Researcher: The target is the ribosomal silencing factor RsfS from Actinomycetota: MLDTKEIVRIATYKAYEKKAENIIVLDLRNLLSITDYFVICEGKNERQVDYISDFIQEKLREKKEKPIGVEGKGKNGWILLDYGSVVIHVFTTEVRDYYQIERLWKDAPQIEWEENPKHKV

The starting nanobody, numbered sequentially, is: QVQLQESGGGLVQAGGSLRLSCAASGYISDVLSTGWYRQAPGKEREFVAAILLESFPLYADSVKGRFTISRDNAKNTVYLQMNSLKPEDTAVYYCAAAILGDKVRSYWGQGTQVTVSS

The two are predicted to dock like this:
């Protein structure tokens, strides 16, 4: 069973690997009781949204992490993957632009998902 | 073509409770979210709580632990249970839904006044 930081790391890197754009991580530990982090990203179309979501779920399942819930589909322009301490949102650009979901929690710190390994050290 | 009707607002003493209801009618298809926003005089409208997609609840920090959002799918109604009310909760409360048709569109109710006296 992975810790929360590793779930975030897998989600962000696997989204990036599948060409998800505008990947951000919101730190909600001081703002919401139901989760610690949102991972938010977008695909260019409905099929890519499904693809990114399926890939993230596959890679987390390989690490024995199952979602508590999965809601939405690529055709909705939004998939929500609930892993408890991490909730992952995959949007089409259109639905993301409409919601501007990060504005709903404008007080949440954004954590740089580093955490591109090339920028370490 | 979607209509939202809020009810349940009113005047309440600090520390009291109210339950807001938002009933949806009309032709409802792919609902992306249903939630509550509020606007106090002279302030910007602010997010209060929402149900994302089917069931995932979100709350603004200012109301977490005090407010509970829920949905009755059979009645197409979303509720906001507001407990431990404070004078700063005084506002017009608006129900809003985002629905995906050809494009994402927002629908808003007319608002219901909540006044919390000290």
């Amino acid at each position: 069973m992975l810790d929360t930081k590793e779930i975030v790391r897998i989600a962000t890197y696997k989204a990036y690997e599948k060409k998800a754009e505008n990947i951000i991580v919101l730190d909600l530990r001081n703002l919401l009781s139901i989760t610690d982090y949102f991972v938010i990203c977008e695909g260019k179309n409905e099929r890519q949204v499904d693809y990114i979501s399926d890939f993230i779920q596959e890679k987390l399942r390989e690490k024995k992490e199952k979602p508590i819930g999965v809601e939405g589909k690529g055709k909705n322009g939004w998939i929500l993957l609930d892993y408890g301490s991490v909730v992952i949102h995959v949007f089409t650009t259109e639905v993301r632009d409409y919601y501007q979901i990060e504005r709903l929690w404008k007080d949440a710190p954004q954590i740089e998902w580093e955490e591109n390994p090339k920028h370490k050290v | 073509q979607v209509q939202l009707q809020e009810s349940g607002g009113g005047l309440v003493q600090a520390g009291g409770s109210l339950r807001l209801s938002c009933a949806a009618s009309g032709y409802i298809s792919d609902v992306l979210s249903t939630g509550w926003y509020r606007q106090a005089p002279g302030k910007e409208r602010e997010f209060v709580a929402a149900i994302l997609l089917e069931s995932f609840p979100l709350y603004a920090d200012s109301v977490k632990g005090r407010f509970t959002i829920s949905r009755d799918n059979a009645k197409n109604t979303v509720y906001l249970q507001m407990n431990s009310l404070k004078p700063e909760d005084t506002a017009v409360y608006y129900c809003a839904a985002a629905i995906l048709g050809d494009k994402v569109r927002s629908y808003w109710g007319q608002g219901t006044q909540v006044t919390v006296s000290s």

Modeller: All structures and outcomes here are predictions, and real binding may differ.

Researcher: The binder's Leu32 in CDR1 rests against target Trp78 and Tyr99, and its Leu58 in CDR2 against target Phe38 and Trp105. Do p.Leu32Ile and p.Leu58Phe bring about stronger binding?

Modeller: No, predicted binding weakens greatly, and no reliable pose emerges. Altered branching or extra bulk may fit these aromatic surfaces poorly, but either change could be responsible.

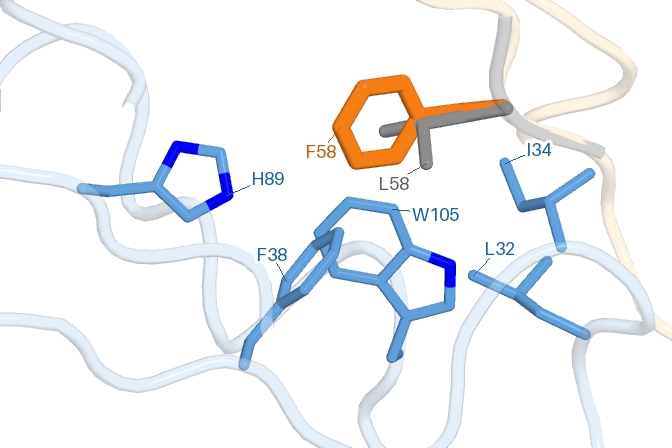
The p.Leu58Phe change, overlaid on the earlier pose near target Phe38 and Trp105, with the old side chain gray, the new orange and target residues blue. Here and below, any dashes link polar atoms that lie close in one sampled model; some don't hold up in repeat predictions, and the text doesn't count them.

Researcher: Asp30 in CDR1 only grazes target Asn76. If built, would p.Asp30Asn beat the starting design?

Modeller: Probably not; it would fall short. Its placement is uncertain, so contacts cannot explain why removing this charge hurts.

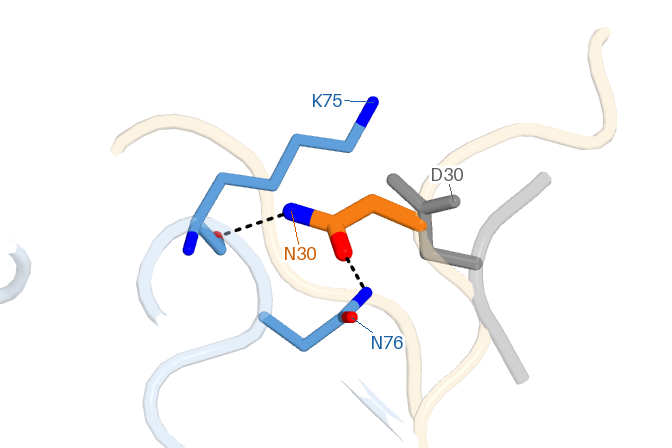
The p.Asp30Asn change beside target Lys75 and Asn76.

Researcher: Besides Asp30, there is Ser106 in CDR3, whose backbone and side chain hydrogen-bond to target Tyr98. Is a mutant with p.Asp30Gly and p.Ser106Met worse at binding?

Modeller: Yes, far worse in the prediction, with no dependable pose. Methionine lacks serine's hydroxyl and glycine may loosen CDR1, though their effects are inseparable here.

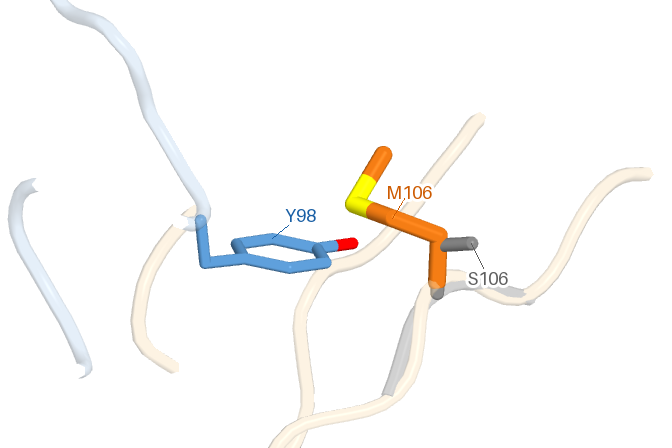
The p.Ser106Met change, overlaid on the earlier pose by target Tyr98.

Researcher: In CDR2, Leu52 and Leu53 cover target Trp78 and Leu80, and Leu53 also meets target Glu71. Do p.Leu52Glu and p.Leu53Ile impair binding?

Modeller: Yes, predicted binding is badly impaired, and the pose is unresolved. Burying a charge on this hydrophobic patch is plausibly costly, although the isoleucine may contribute.

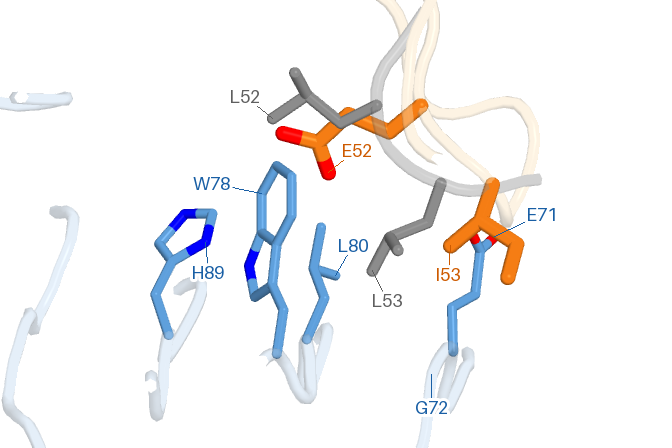
The p.Leu52Glu and p.Leu53Ile changes, overlaid on the earlier pose near target Glu71, Trp78 and Leu80.

Researcher: Leu100 in CDR3 lies against target Asn76, which Asp30 skims. Do p.Asp30Asn and p.Leu100Arg together strengthen binding?

Modeller: Yes, much stronger binding is predicted, making this the best design so far. Arg100 forms salt bridges with target Glu46 and Glu94, hydrogen-bonds to the Lys75 backbone, and leans on Asn76 and Val95. The binder's Asn30 now hydrogen-bonds to target Asn76. Since p.Asp30Asn alone did worse, arginine reaching the acidic pair probably makes the difference.

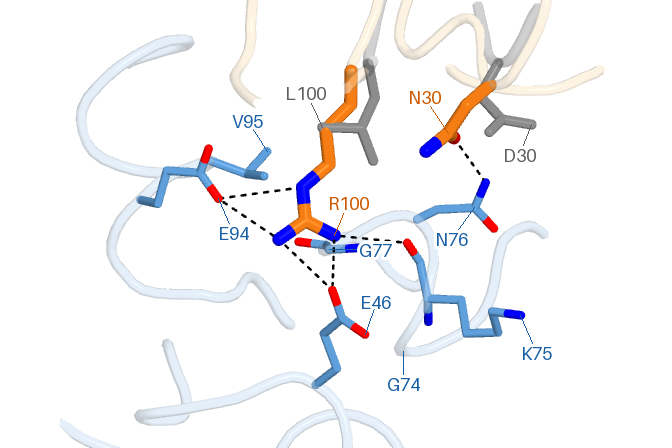
The p.Leu100Arg and p.Asp30Asn changes among target Glu46, Lys75, Asn76, Glu94 and Val95.

Researcher: In that design, Leu58 touches target Leu104 and Trp105. Would p.Leu58Ile beat it?

Modeller: Most likely, yes, and the change is kept. Ile58 retains only the Trp105 contact, while the binder's Lys64 gains a hydrogen bond to the backbone of target Asn30. The branched side chain may let this edge settle differently.

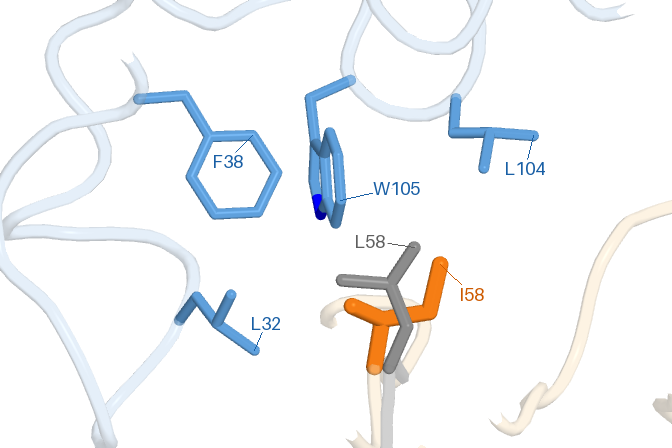
The p.Leu58Ile change near target Phe38, Leu104 and Trp105.

Researcher: Pro57 in CDR2 sits against target Ile34. Is p.Pro57Phe worse at binding than the best design so far?

Modeller: Yes, it is predicted to be much worse. Phenylalanine hardly reaches Ile34, and despite new contacts elsewhere, Lys64 loses its hydrogen bond and Leu52 leaves target Tyr99. Proline's rigid ring probably shapes the loop.

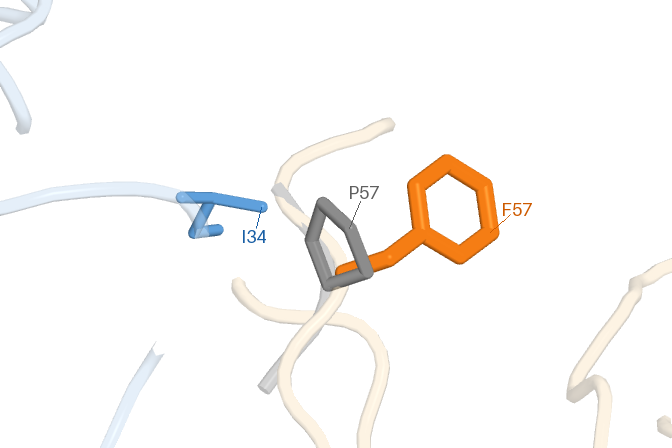
The p.Pro57Phe change beside target Ile34.

Researcher: Leu52 nestles among target Trp78, Leu80 and Tyr99. Does p.Leu52Phe impair binding?

Modeller: Yes, severely, by the prediction. Phe52 keeps Trp78 but trades Leu80 and Tyr99 for Ile101. CDR1 gains contacts, yet the binder's Lys64 and Ser106 lose hydrogen bonds to target Asn30 and Tyr98. The ring seems too bulky, shifting the binder.

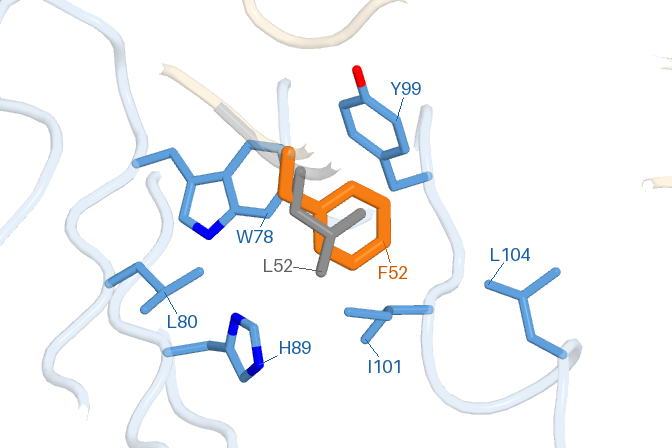
The p.Leu52Phe change among target Trp78, Leu80, Tyr99 and Ile101.

Researcher: Tyr59 in CDR2 brushes target Leu32 and Trp105, while Arg105 in CDR3 brushes target Tyr98. Do p.Tyr59Phe and p.Arg105Lys bring stronger binding?

Modeller: Yes, stronger binding is expected, and both are carried forward. Phe59 settles against target Leu32 and makes a backbone hydrogen bond to target Trp105, while Lys105 stays peripheral. Losing the hydroxyl may suit that hydrophobic neighbour, but neither change is isolated.

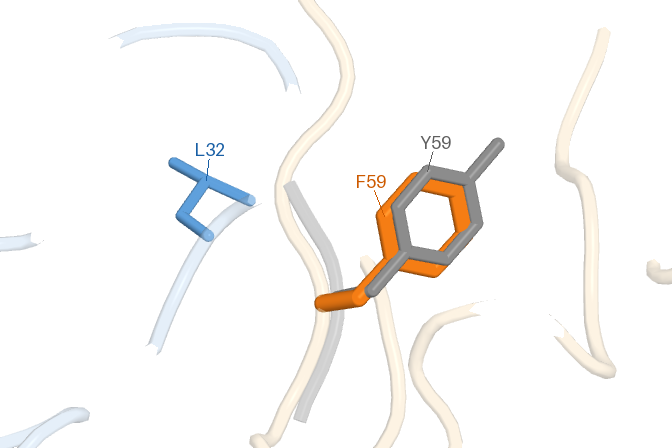
The p.Tyr59Phe change beside target Leu32.

Researcher: Phe56 in CDR2 contacts target Ile34, Phe38, Leu80, Asp82 and Val87. Would p.Phe56Ala outdo the best design so far?

Modeller: Probably not; it would fall far short, with no trustworthy pose. A methyl group presumably leaves this mostly hydrophobic pocket unfilled.

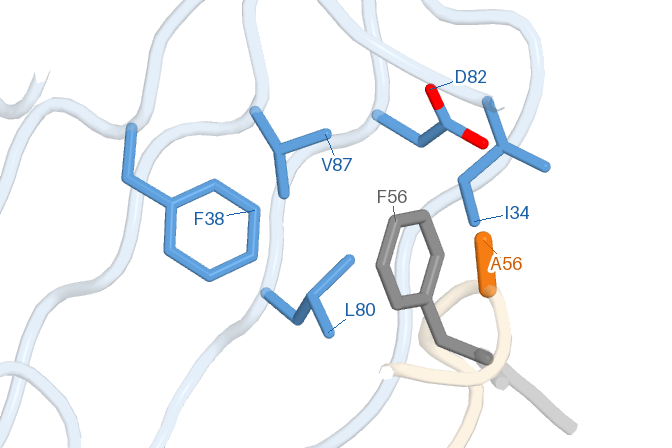
The p.Phe56Ala change, overlaid on the earlier pose among target Ile34, Phe38, Leu80, Asp82 and Val87.

Researcher: The binder's Leu32 now lies against target Trp78 and Val95, and Ser106 still bonds to target Tyr98. Is a mutant with p.Leu32Gly and p.Ser106Ala worse?

Modeller: Yes, predicted binding is far worse, and its placement is unreliable. Losing the hydrophobic side chain, the hydroxyl or both could explain it.

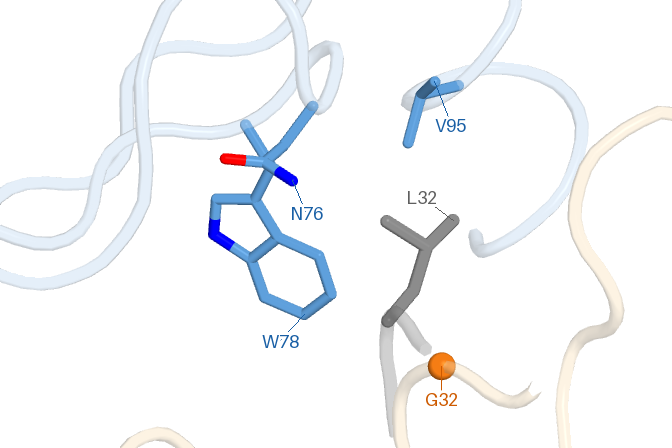
The p.Leu32Gly change, overlaid on the earlier pose near target Trp78 and Val95.

Researcher: Phe59 meets target Leu32 and Trp105, and Arg100 pairs with target Glu46 and Glu94. Do p.Phe59Ile and p.Arg100His impair binding?

Modeller: Yes, the prediction has it impaired. Ile59 only skims target Leu31 and Leu32, without the backbone bond, and His100 keeps just target Val95. Histidine is shorter and mostly neutral, which would explain the lost salt bridges, but both changes may cost something.

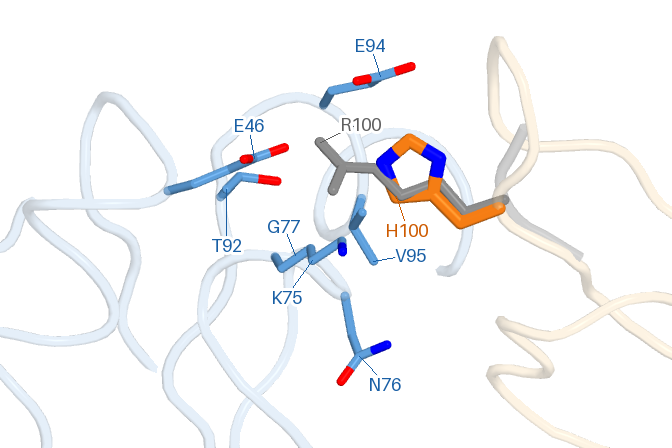
The p.Arg100His change near target Glu46, Glu94 and Val95.

Researcher: The binder's Asn30 bonds to target Asn76, beside Arg100's salt bridges. Does reverting both, with p.Asn30Asp and p.Arg100Leu, strengthen binding?

Modeller: No, modelled binding weakens sharply. Leu100 retains only Asn76, which Asp30 scarcely touches. The changes at 58, 59 and 105 apparently cannot compensate for the lost polar network.

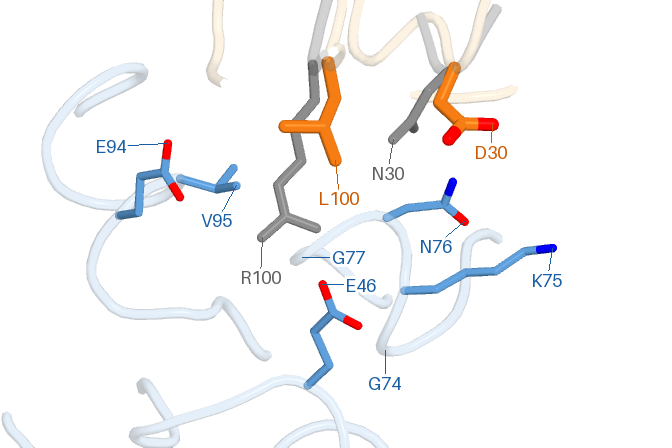
The p.Arg100Leu and p.Asn30Asp changes near target Glu46, Asn76 and Glu94.

Researcher: Arg100 also contacts target Lys75, Asn76 and Val95. Would p.Arg100Tyr alone beat the best design so far?

Modeller: Probably not; it would trail by a wide margin. Tyr100 still touches those residues and hydrogen-bonds to target Glu46, but the salt bridges vanish, as does Phe59's backbone bond. This suggests that bulk and hydrogen bonding cannot replace the positive charge.

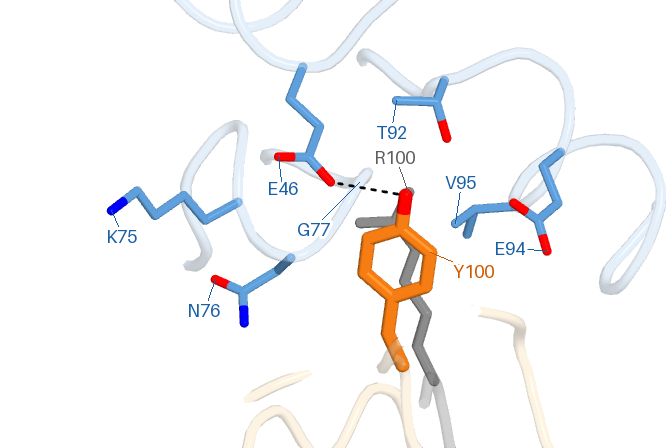
The p.Arg100Tyr change among target Glu46, Lys75, Asn76, Glu94 and Val95.

Researcher: With Phe59 against target Leu32 and Arg100 at the target's acidic pair, is a mutant carrying p.Phe59Tyr and p.Arg100Leu worse?

Modeller: Yes, it is expected to be far worse. Tyr59 makes only glancing contact, Leu100 forms no salt bridges, and the binder's Asp61 and Lys64 let go of target Leu31 and Asn30. Keeping the binder's Asn30 seems insufficient when both positions revert.

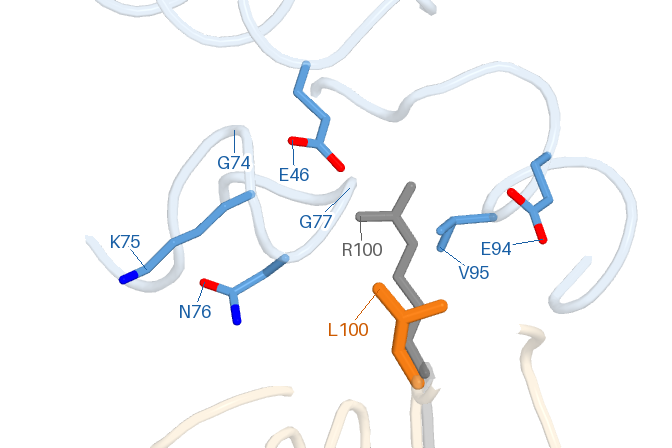
The p.Arg100Leu change near target Glu46, Asn76 and Glu94.

Researcher: Ser33 in CDR1 hydrogen-bonds to target Tyr99. Glu54 in CDR2 bonds through its backbone to target Glu71, with their like charges close. Do p.Ser33Gln and p.Glu54Gln impair binding?

Modeller: Yes, heavily in the prediction, leaving no credible pose. Glutamine may be too long at 33, masking any relief of repulsion at 54, but that is conjecture.

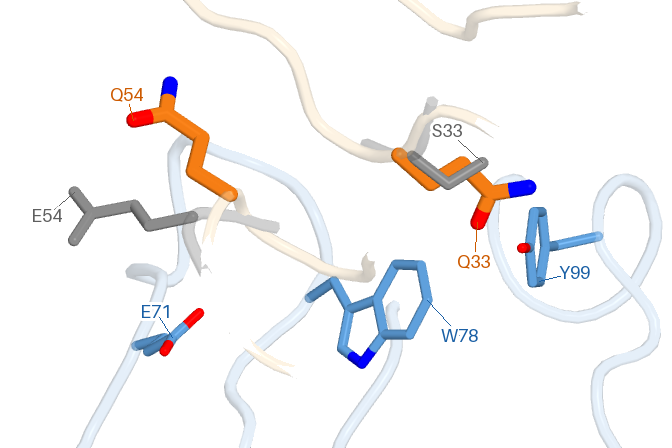
The p.Ser33Gln and p.Glu54Gln changes, overlaid on the earlier pose near target Glu71 and Tyr99.

Researcher: Pro57 touches target Ile34, and Val104 in CDR3 rests against target Val95 and Tyr98. Do p.Pro57Phe and p.Val104Thr give stronger binding?

Modeller: No, computed binding drops steeply, and the pose is uncertain. Since p.Pro57Phe already did badly alone, this says little about threonine.

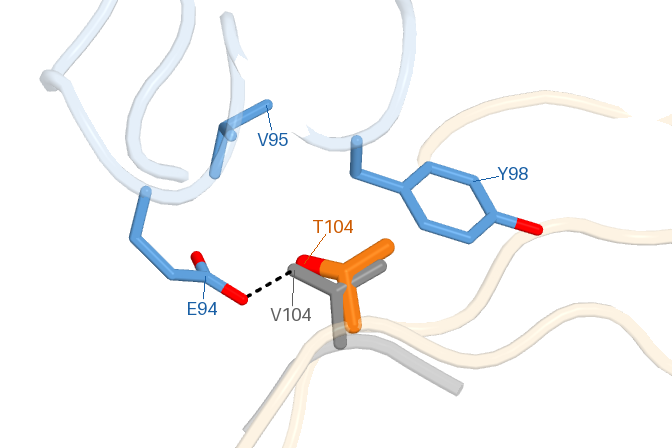
The p.Val104Thr change near target Glu94, Val95 and Tyr98.

Researcher: Which design is best overall, and what does this target want?

Modeller: The best carries p.Asp30Asn, p.Leu58Ile, p.Tyr59Phe, p.Leu100Arg and p.Arg105Lys. It has a confident modelled interface and far better predicted binding than the start: QVQLQESGGGLVQAGGSLRLSCAASGYISNVLSTGWYRQAPGKEREFVAAILLESFPIFADSVKGRFTISRDNAKNTVYLQMNSLKPEDTAVYYCAAAIRGDKVKSYWGQGTQVTVSS

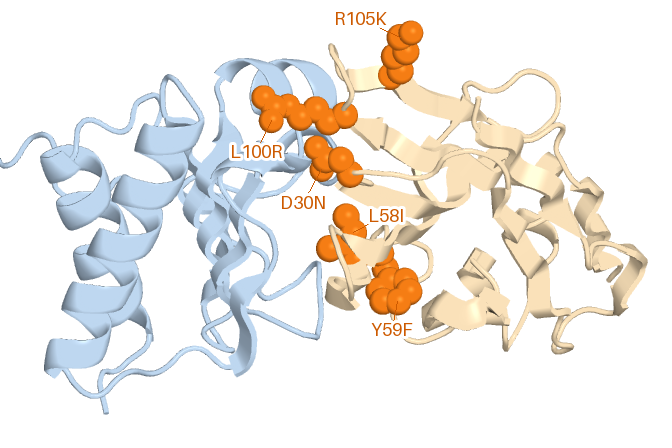
The final complex, with the target pale blue, the binder pale orange and side chains differing from the start as orange spheres.

The predictions favor a long, positive side chain at binder position 100, reaching target Glu46 and Glu94, accompanied by Asn30 bonding to target Asn76. They also favor a closely fitted hydrophobic CDR2: Leu52 against target Trp78 and Leu80, aromatic Phe56 in the pocket by target Phe38, rigid Pro57, and Ile58 against target Trp105. Phe59 appears to suit target Leu32, although it arrived together with Lys105.

The binder's hydrophobic Leu32 and small, polar Ser33 and Ser106, which bond to target Tyr99 and Tyr98 respectively, look worth keeping, though they were only changed in combinations. The predictions argue against neutral replacements for Arg100, shrinking Phe56, and phenylalanine at 52 or 57.